# Fitting a minibinder to an Alistipes hydrolase

How can a small helical protein grip a surface where acidic and basic side chains lie interspersed with nonpolar ones? At this site on a hydrolase from Alistipes, covering the nonpolar groups means approaching charges that must either find partners or stay in water.

Target sequence: MAVRNATIAVDFDGTVVTHAYPHIGMDAGAVPVLRELVRNDCRLILLTMRSGHLLDDAVRWFRERDIPLYAVNDNPTQHAWSSSPKVHADLYIDDSALGCPIRFMEGVSRAVADWQEIRRQLVRDGYLD

Starting binder, 89 residues: SPFLEEAKEAYRENKFKALWLIMRKMEEGSEEAVREAVRAGREILRNSKNPRKARDFREGFRFYARFYLRQTSNPRVREIIEELLRELS

In silico complex, binder last:
């Protein structure tokens, strides 16, 4: 059975969308995979360097694509059991993380997270069916 | 109300489906729509039997309430949301 109720932290620029900060890049193939995780009752935390109106833009991007976020740059229940400033999650997906699969999309000069491979790993590790 | 019943049914299926419906209602932006969204979220929390599911819903509801508060300049809507956020704190 799939792992349910996991908390998954995901970066935005270079991970969910291609690098184009401060603008929003192209979808890296993340949308269907993130929707699957939500259907499995996973809590999605957007973990991003974006702030102010640029952060609002990213949150709106998820909303417009029907991907509910649990929190941004925070795990709201963490303070009940830890004072650590690290945002706790069971899994972190970030193109800058060592081991994150990356690829080059046509017409894009910087690598972005490889969501086909990420999906395979999520299935392998029991987060998805 | 029809929306309240829809949101309650969605919650039985999946906590985030209910949250999505409430978020979309709140985004309609009128005082009436926001009150309806807030009422639905309150009712779901009042009647939820599963503490973990209710907590997850509550945190998402708080997140979107805060998000929408930053987006609206309507003083009546802001008052409704600020009251909700105090209640959820």

All structures and outcomes here are computed, so they are forecasts of binding and not measurements. Each trial mutates the baseline, the best design so far, and is compared with it.

## Trial 1: F63→I

The starting binder has no reliably modelled pose, so its F63, in helix 4, has no known partner. What happens when this aromatic ring gives way to a branched isoleucine?

The variant ranks worse, and F63 stays. The pose remains uncertain, so contacts cannot explain the result.

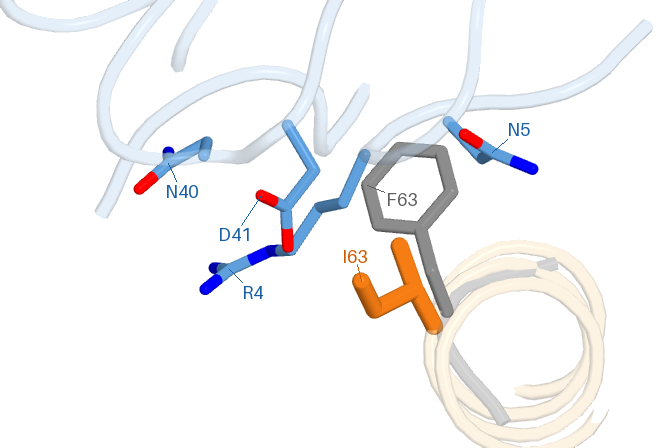
F63→I near target R4, N5, N40 and D41, with the old binder laid onto the new pose, the old side chain gray, the new one orange and target residues blue. The close-ups each come from a single predicted structure, whose polar contacts are dashed; some don't hold up in repeat predictions, and the text doesn't count them.

## Trial 2: R70→Y

Binder R70, also in helix 4, likewise has no dependable contacts yet. How does an uncharged tyrosine fare in its place?

Binding is predicted to be weaker, and the arginine is kept. Again no trustworthy pose emerges, leaving it open whether charge or shape is responsible.

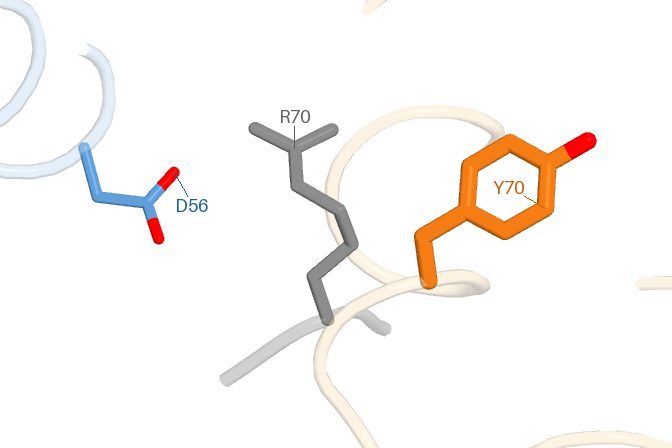
R70→Y, shown with target D56.

## Trial 3: M23→I

Binder M23 lies in helix 2, with no established partner. What comes of exchanging flexible methionine for stiffer isoleucine?

The design ranks better and becomes the baseline. A credible pose appears, with I23 resting against target R63. Arginine has a nonpolar stem that can accept such packing, although isoleucine may also help by firming up the binder itself.

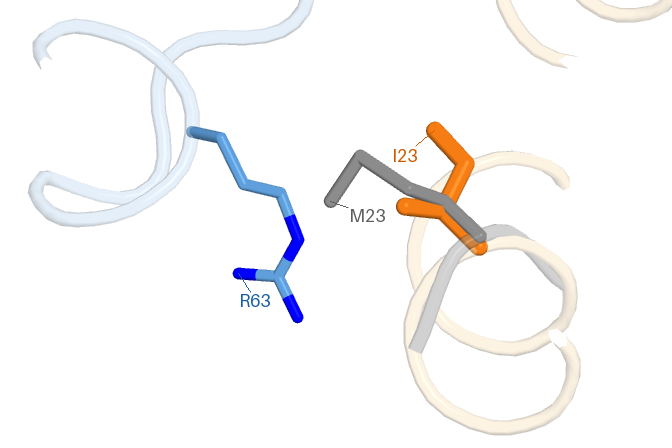
M23→I, shown with target R63.

## Trial 4: Q71→N

Binder Q71, in helix 4, hydrogen bonds to target R60. Does it matter if its amide sits on a shorter side chain?

The ranking is essentially unchanged, so the baseline keeps Q71. N71 loses the bond and only grazes target D56, suggesting that the link to R60 contributes little in this pose.

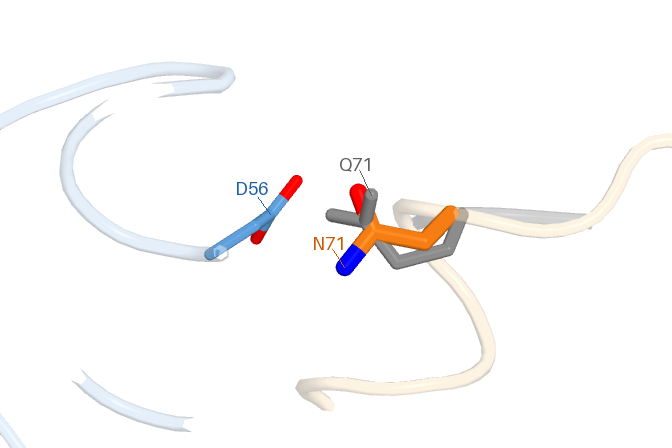
Q71→N with target D56, the old binder laid onto the new pose.

## Trial 5: D56→Y

Binder D56, in helix 4, lies against target R43 and forms a salt bridge with it. What does a tyrosine do here?

The mutation is predicted to be tolerated, but brings no gain and is not adopted. Y56 still packs against R43, without the salt bridge. Elsewhere, binder K15 loses its hydrogen bond to target N5, and binder W20 its packing on target R63. An aromatic ring against arginine may offset these losses.

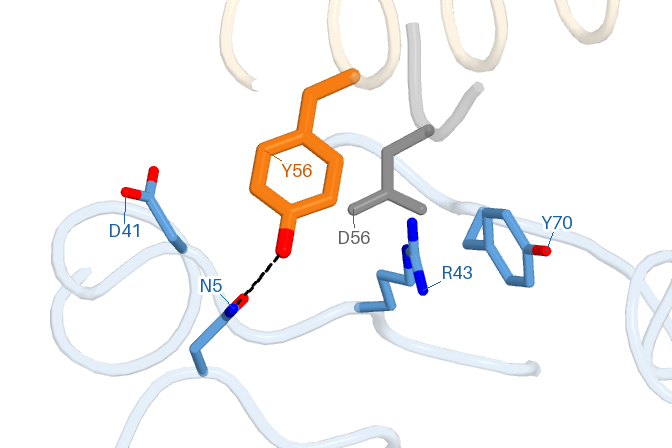
D56→Y, shown with target N5, D41, R43 and Y70.

## Trial 6: K15→N

Binder K15, in helix 2, hydrogen bonds to target N5 and forms a salt bridge with target D41, but sits near the like charge of target R43. How does a short, neutral asparagine compare?

The two designs rank about equally, and K15 remains. N15 makes only glancing contact with D41, while binder F16 gains packing against target P68. In this baseline, that packing and the relief of repulsion may balance the lost bonds.

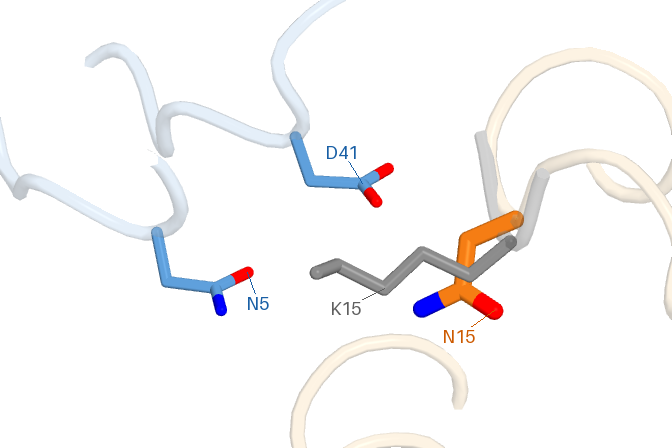
K15→N, shown with target N5 and D41.

## Trial 7: E27→L

Binder E27, in helix 2, packs against target R63 and pairs with its charge. What follows if leucine, similar in size but nonpolar, takes over?

The variant is predicted to bind more weakly and is dropped. Its pose becomes uncertain, so no new contacts can be read. One plausible explanation is that this position, near the charged tip of R63, prefers a polar side chain.

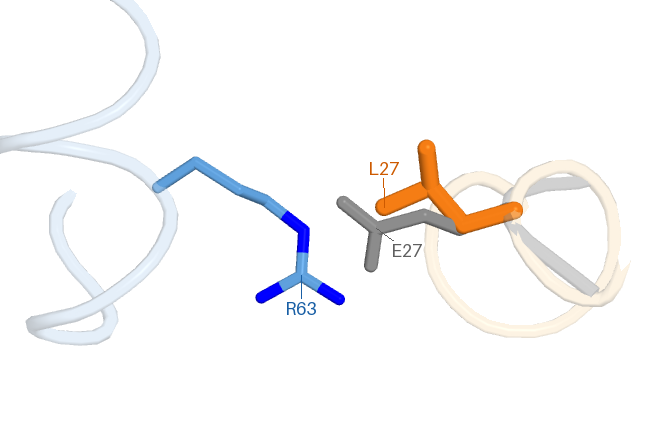
E27→L with target R63, the variant laid onto the earlier design's pose.

## Trial 8: R24→V

Binder R24, in helix 2, forms a salt bridge with target D66 while lying close to the positive target R63. What is the effect of a small, neutral valine?

This mutation is predicted to be severely damaging, so R24 stays. The model no longer places the binder reliably. Valine probably lacks the reach and polarity to engage D66, and its branched shape also suits helices less well.

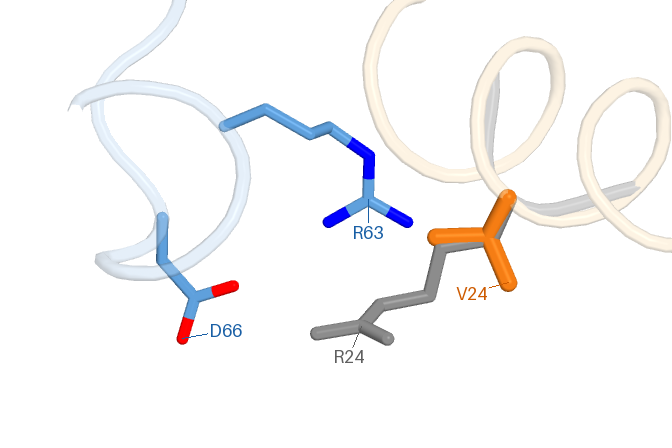
R24→V with target R63 and D66, the variant laid onto the earlier design's pose.

## Trial 9: E59→N

Binder E59, in helix 4, rests against target Y70 and P76. How does the design respond to a shorter, uncharged asparagine?

It ranks far better, and E59→N joins M23→I in the baseline. N59 keeps the packing and adds a hydrogen bond to Y70. Binder F16 now packs on that tyrosine too, binder D56 hydrogen bonds to it, and binder K15 bonds to the backbone of target D41. A neutral amide probably costs less to withdraw from water than a carboxylate, letting the binder settle around Y70.

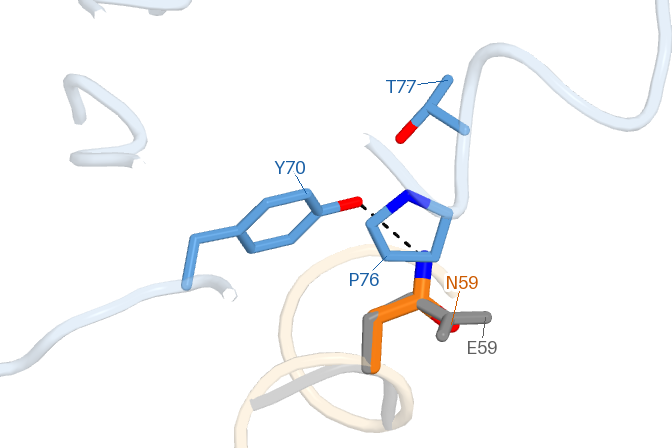
E59→N, shown with target Y70, P76 and T77.

## Trial 10: K15→L

Binder K15 now hydrogen bonds to target N5 and the backbone of target D41, still close to target R43. What happens with leucine at this position?

Predicted binding weakens, and the lysine is retained. L15 finds no lasting contact with the target, and binder F16 loses its packing against D41. Leucine cannot donate side-chain hydrogen bonds, which this pose appears to reward.

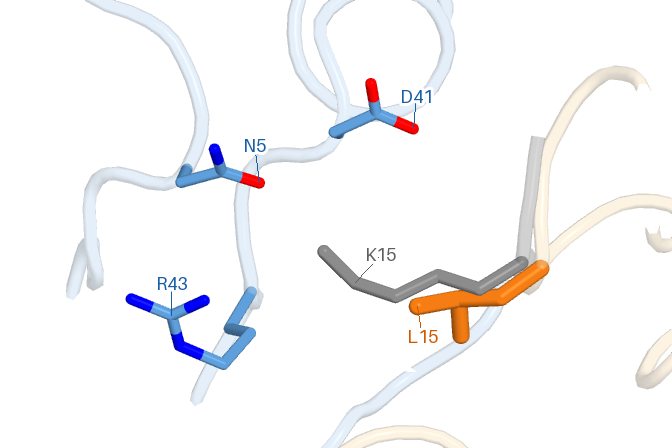
K15→L, shown with target N5, D41 and R43.

## Trial 11: E27→N

Binder E27 still lies against target R63 in a salt bridge. How does asparagine, polar but uncharged, perform?

The ranking hardly moves, and E27 stays. N27 keeps the packing without the salt bridge. Elsewhere, binder N14 and K15 lose hydrogen bonds to target D41 and its backbone respectively, and binder R55 stops packing on target T77. Together with the leucine trial, this suggests that polarity matters more than charge here, though the baselines differ.

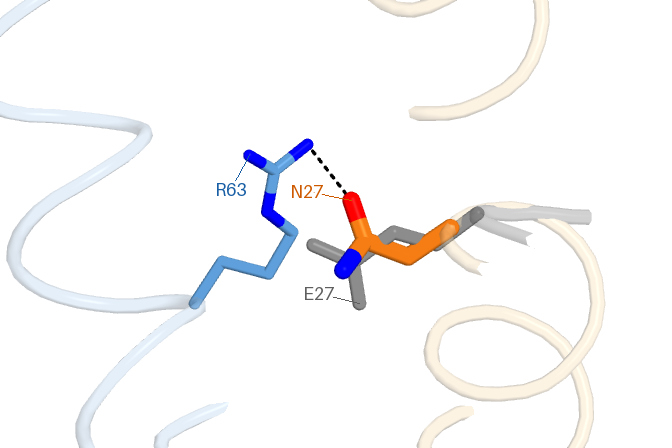
E27→N, shown with target R63.

## Trial 12: R62→W

Binder R62, in helix 4, only brushes target P76. What does a large tryptophan ring do in its place?

The design ranks far worse and is discarded. W62 makes no persistent target contact, and neighboring binder F63 loses its packing on target L69. The bulky ring may disturb how helix 4 sits, but the small contact at position 62 cannot itself explain so large a drop.

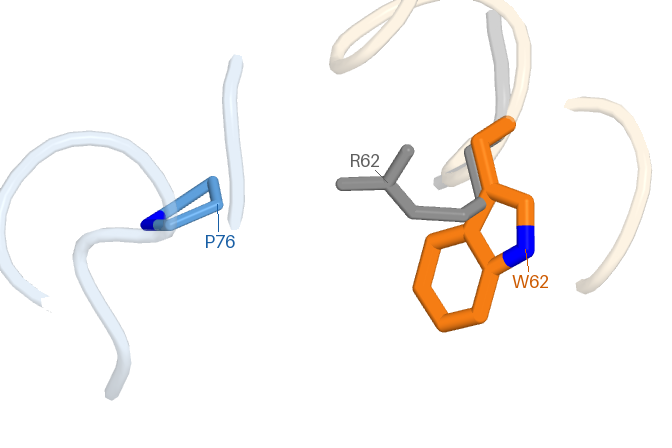
R62→W, shown with target P76.

## Trial 13: R24→Y

In the present baseline, binder R24 only skims target R63 and D66. How does tyrosine, with its ring and hydroxyl, compare?

It is predicted to bind more weakly, so the arginine remains. Y24 packs against R63 and hydrogen bonds to D66, so the added contacts do not account for the outcome. Since valine also ranks below arginine, a flexible positive side chain near D66 may help even without close contact.

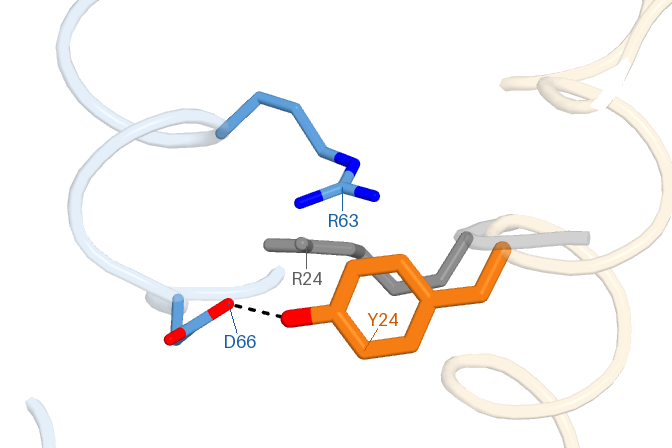
R24→Y, shown with target R63 and D66.

## Trial 14: K15→Q

Binder K15 donates hydrogen bonds to target N5 and the backbone of target D41, near target R43. What changes with glutamine, a fairly long but neutral donor?

The variant ranks worse and is set aside. Q15 bonds to D41 but not to N5. Binder R52 now packs on N5, close to the like charge of R43, and binder D56 loses its bond to target Y70. Although asparagine is tolerated in an earlier baseline, the present arrangement seems to favor lysine's reach and charge.

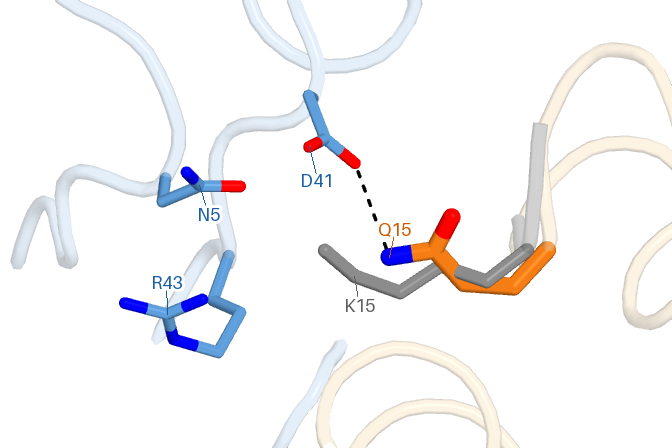
K15→Q, shown with target N5, D41 and R43.

## Trial 15: N59→I

Binder N59 packs against target Y70 and P76 and hydrogen bonds to Y70. What is the result of putting a nonpolar isoleucine against these rings?

The mutation is predicted to be damaging, and N59 is kept. I59 preserves the packing but lacks the hydrogen bond. Glutamate, asparagine and isoleucine all touch these rings, yet only asparagine bonds to Y70, which likely explains its lead.

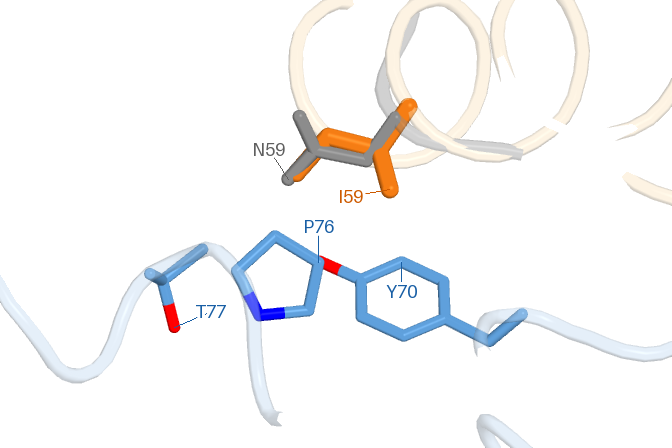
N59→I, shown with target Y70, P76 and T77.

## Trial 16: K15→D

Binder K15 bonds to target N5 and the backbone of target D41, with the positive target R43 nearby. What does reversing its charge do?

Predicted binding is far weaker, so K15 stays. The variant has no dependable pose. Aspartate cannot donate lysine's hydrogen bonds, and repulsion from D41 probably outweighs any attraction to R43.

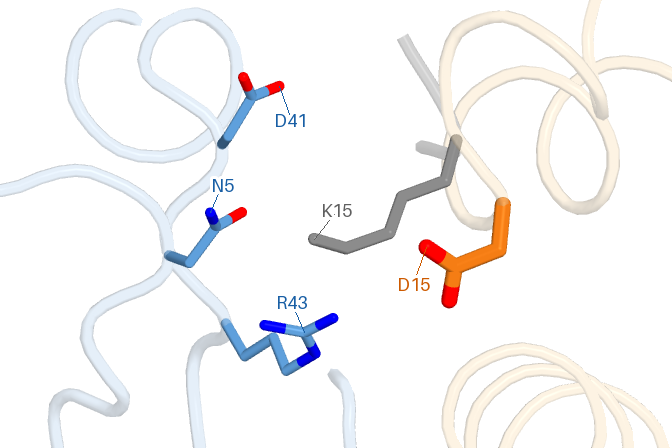
K15→D, shown with target N5, D41 and R43.

## Trial 17: W20→L

Binder W20, in helix 2, packs against target D66 and hydrogen bonds to it. How does a smaller leucine fare?

The mutation is predicted to be highly advantageous and enters the baseline. L20 still packs against D66 but gives up the hydrogen bond, so the contacts alone do not explain the gain. Perhaps leucine fits this target loop more easily than the broad, rigid tryptophan ring.

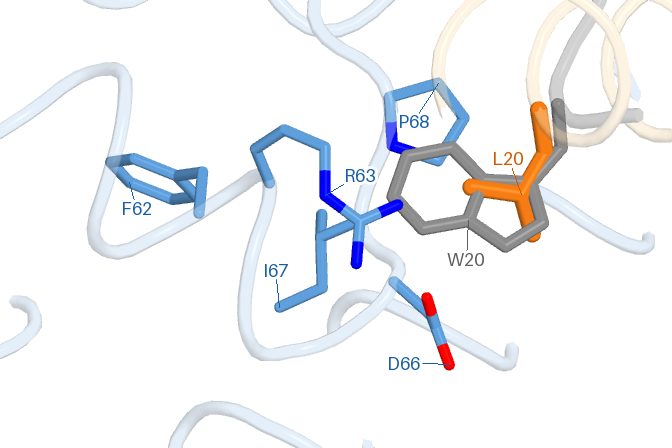
W20→L, shown with target F62, R63, D66, I67 and P68.

## Trial 18: Y64→F

Binder Y64, in helix 4, packs on target L69 and hydrogen bonds to its backbone. What happens when only the hydroxyl is removed?

The design ranks worse, and Y64 is retained. F64 leaves L69 and packs against target R63. Other binder residues shift: F16 trades target Y70 for P68, L20 also meets P68, F63 reaches Y70, R24 moves away from R63, and Q71 loses its bond to target D56. The hydroxyl appears to hold the interface in register.

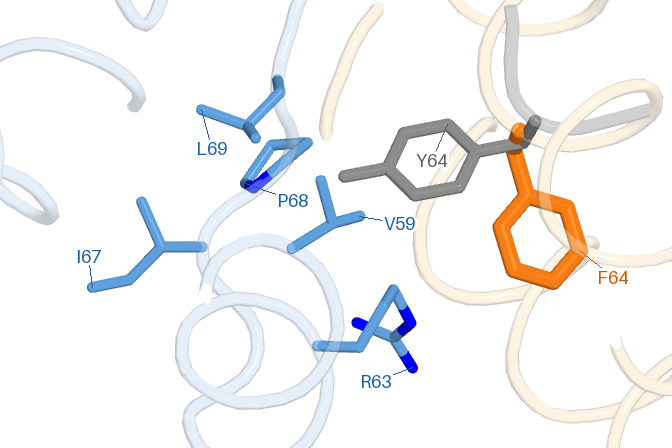
Y64→F, shown with target V59, R63, I67, P68 and L69.

## Trial 19: Q71→N

Binder Q71 now hydrogen bonds to both target D56 and R60. How does the shorter amide fare in this setting?

The change is predicted to be neutral, and the baseline keeps Q71. N71 retains both bonds, and binder F67 gains packing on R60. Either amide seems able to serve here.

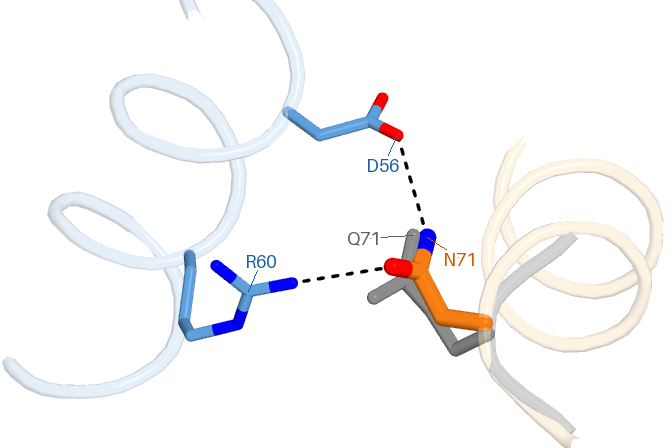
Q71→N, shown with target D56 and R60.

## The resulting design

The best design carries W20→L/M23→I/E59→N. It ranks far better than the start and has a confidently predicted interface.

Final binder: SPFLEEAKEAYRENKFKALLLIIRKMEEGSEEAVREAVRAGREILRNSKNPRKARDFRNGFRFYARFYLRQTSNPRVREIIEELLRELS

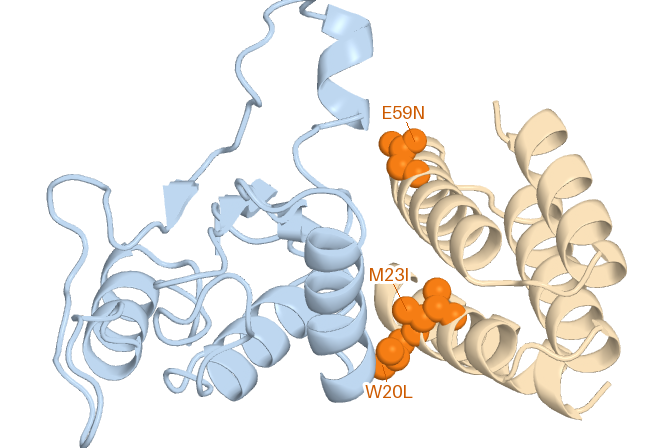
The whole final complex, with the target pale blue, the binder pale orange and side chains that differ from the start as orange spheres.

## What this target wants from a binder

The predictions favor a nonpolar center held in place by specific hydrogen bonds. On helix 4, binder F63 covers target V59, L69, A71 and V72, while binder F67 lies against target D56 and V59. Position 64 wants a tyrosine to bond to the backbone of target L69. Target Y70 gathers binder F16, D56 and N59, with a small neutral amide at 59 preferred over glutamate or isoleucine.

On helix 2, the predictions favor leucine over tryptophan at 20, and isoleucine over methionine at 23, although I23 is not among the final contacts. Around the center, they favor complementary charges: binder K15 with target D41, binder R24 with target D66, and binder R70 with target D56. Binder positions 27, 56 and 71 look more forgiving, accepting asparagine, tyrosine and asparagine respectively in the baselines tested.

The predictions argue most strongly against aspartate at binder position 15, valine at 24 and tryptophan at 62. They also disfavor leucine in place of the polar side chains at 15 and 27, and any assumption that an extra hydrogen bond must improve a design.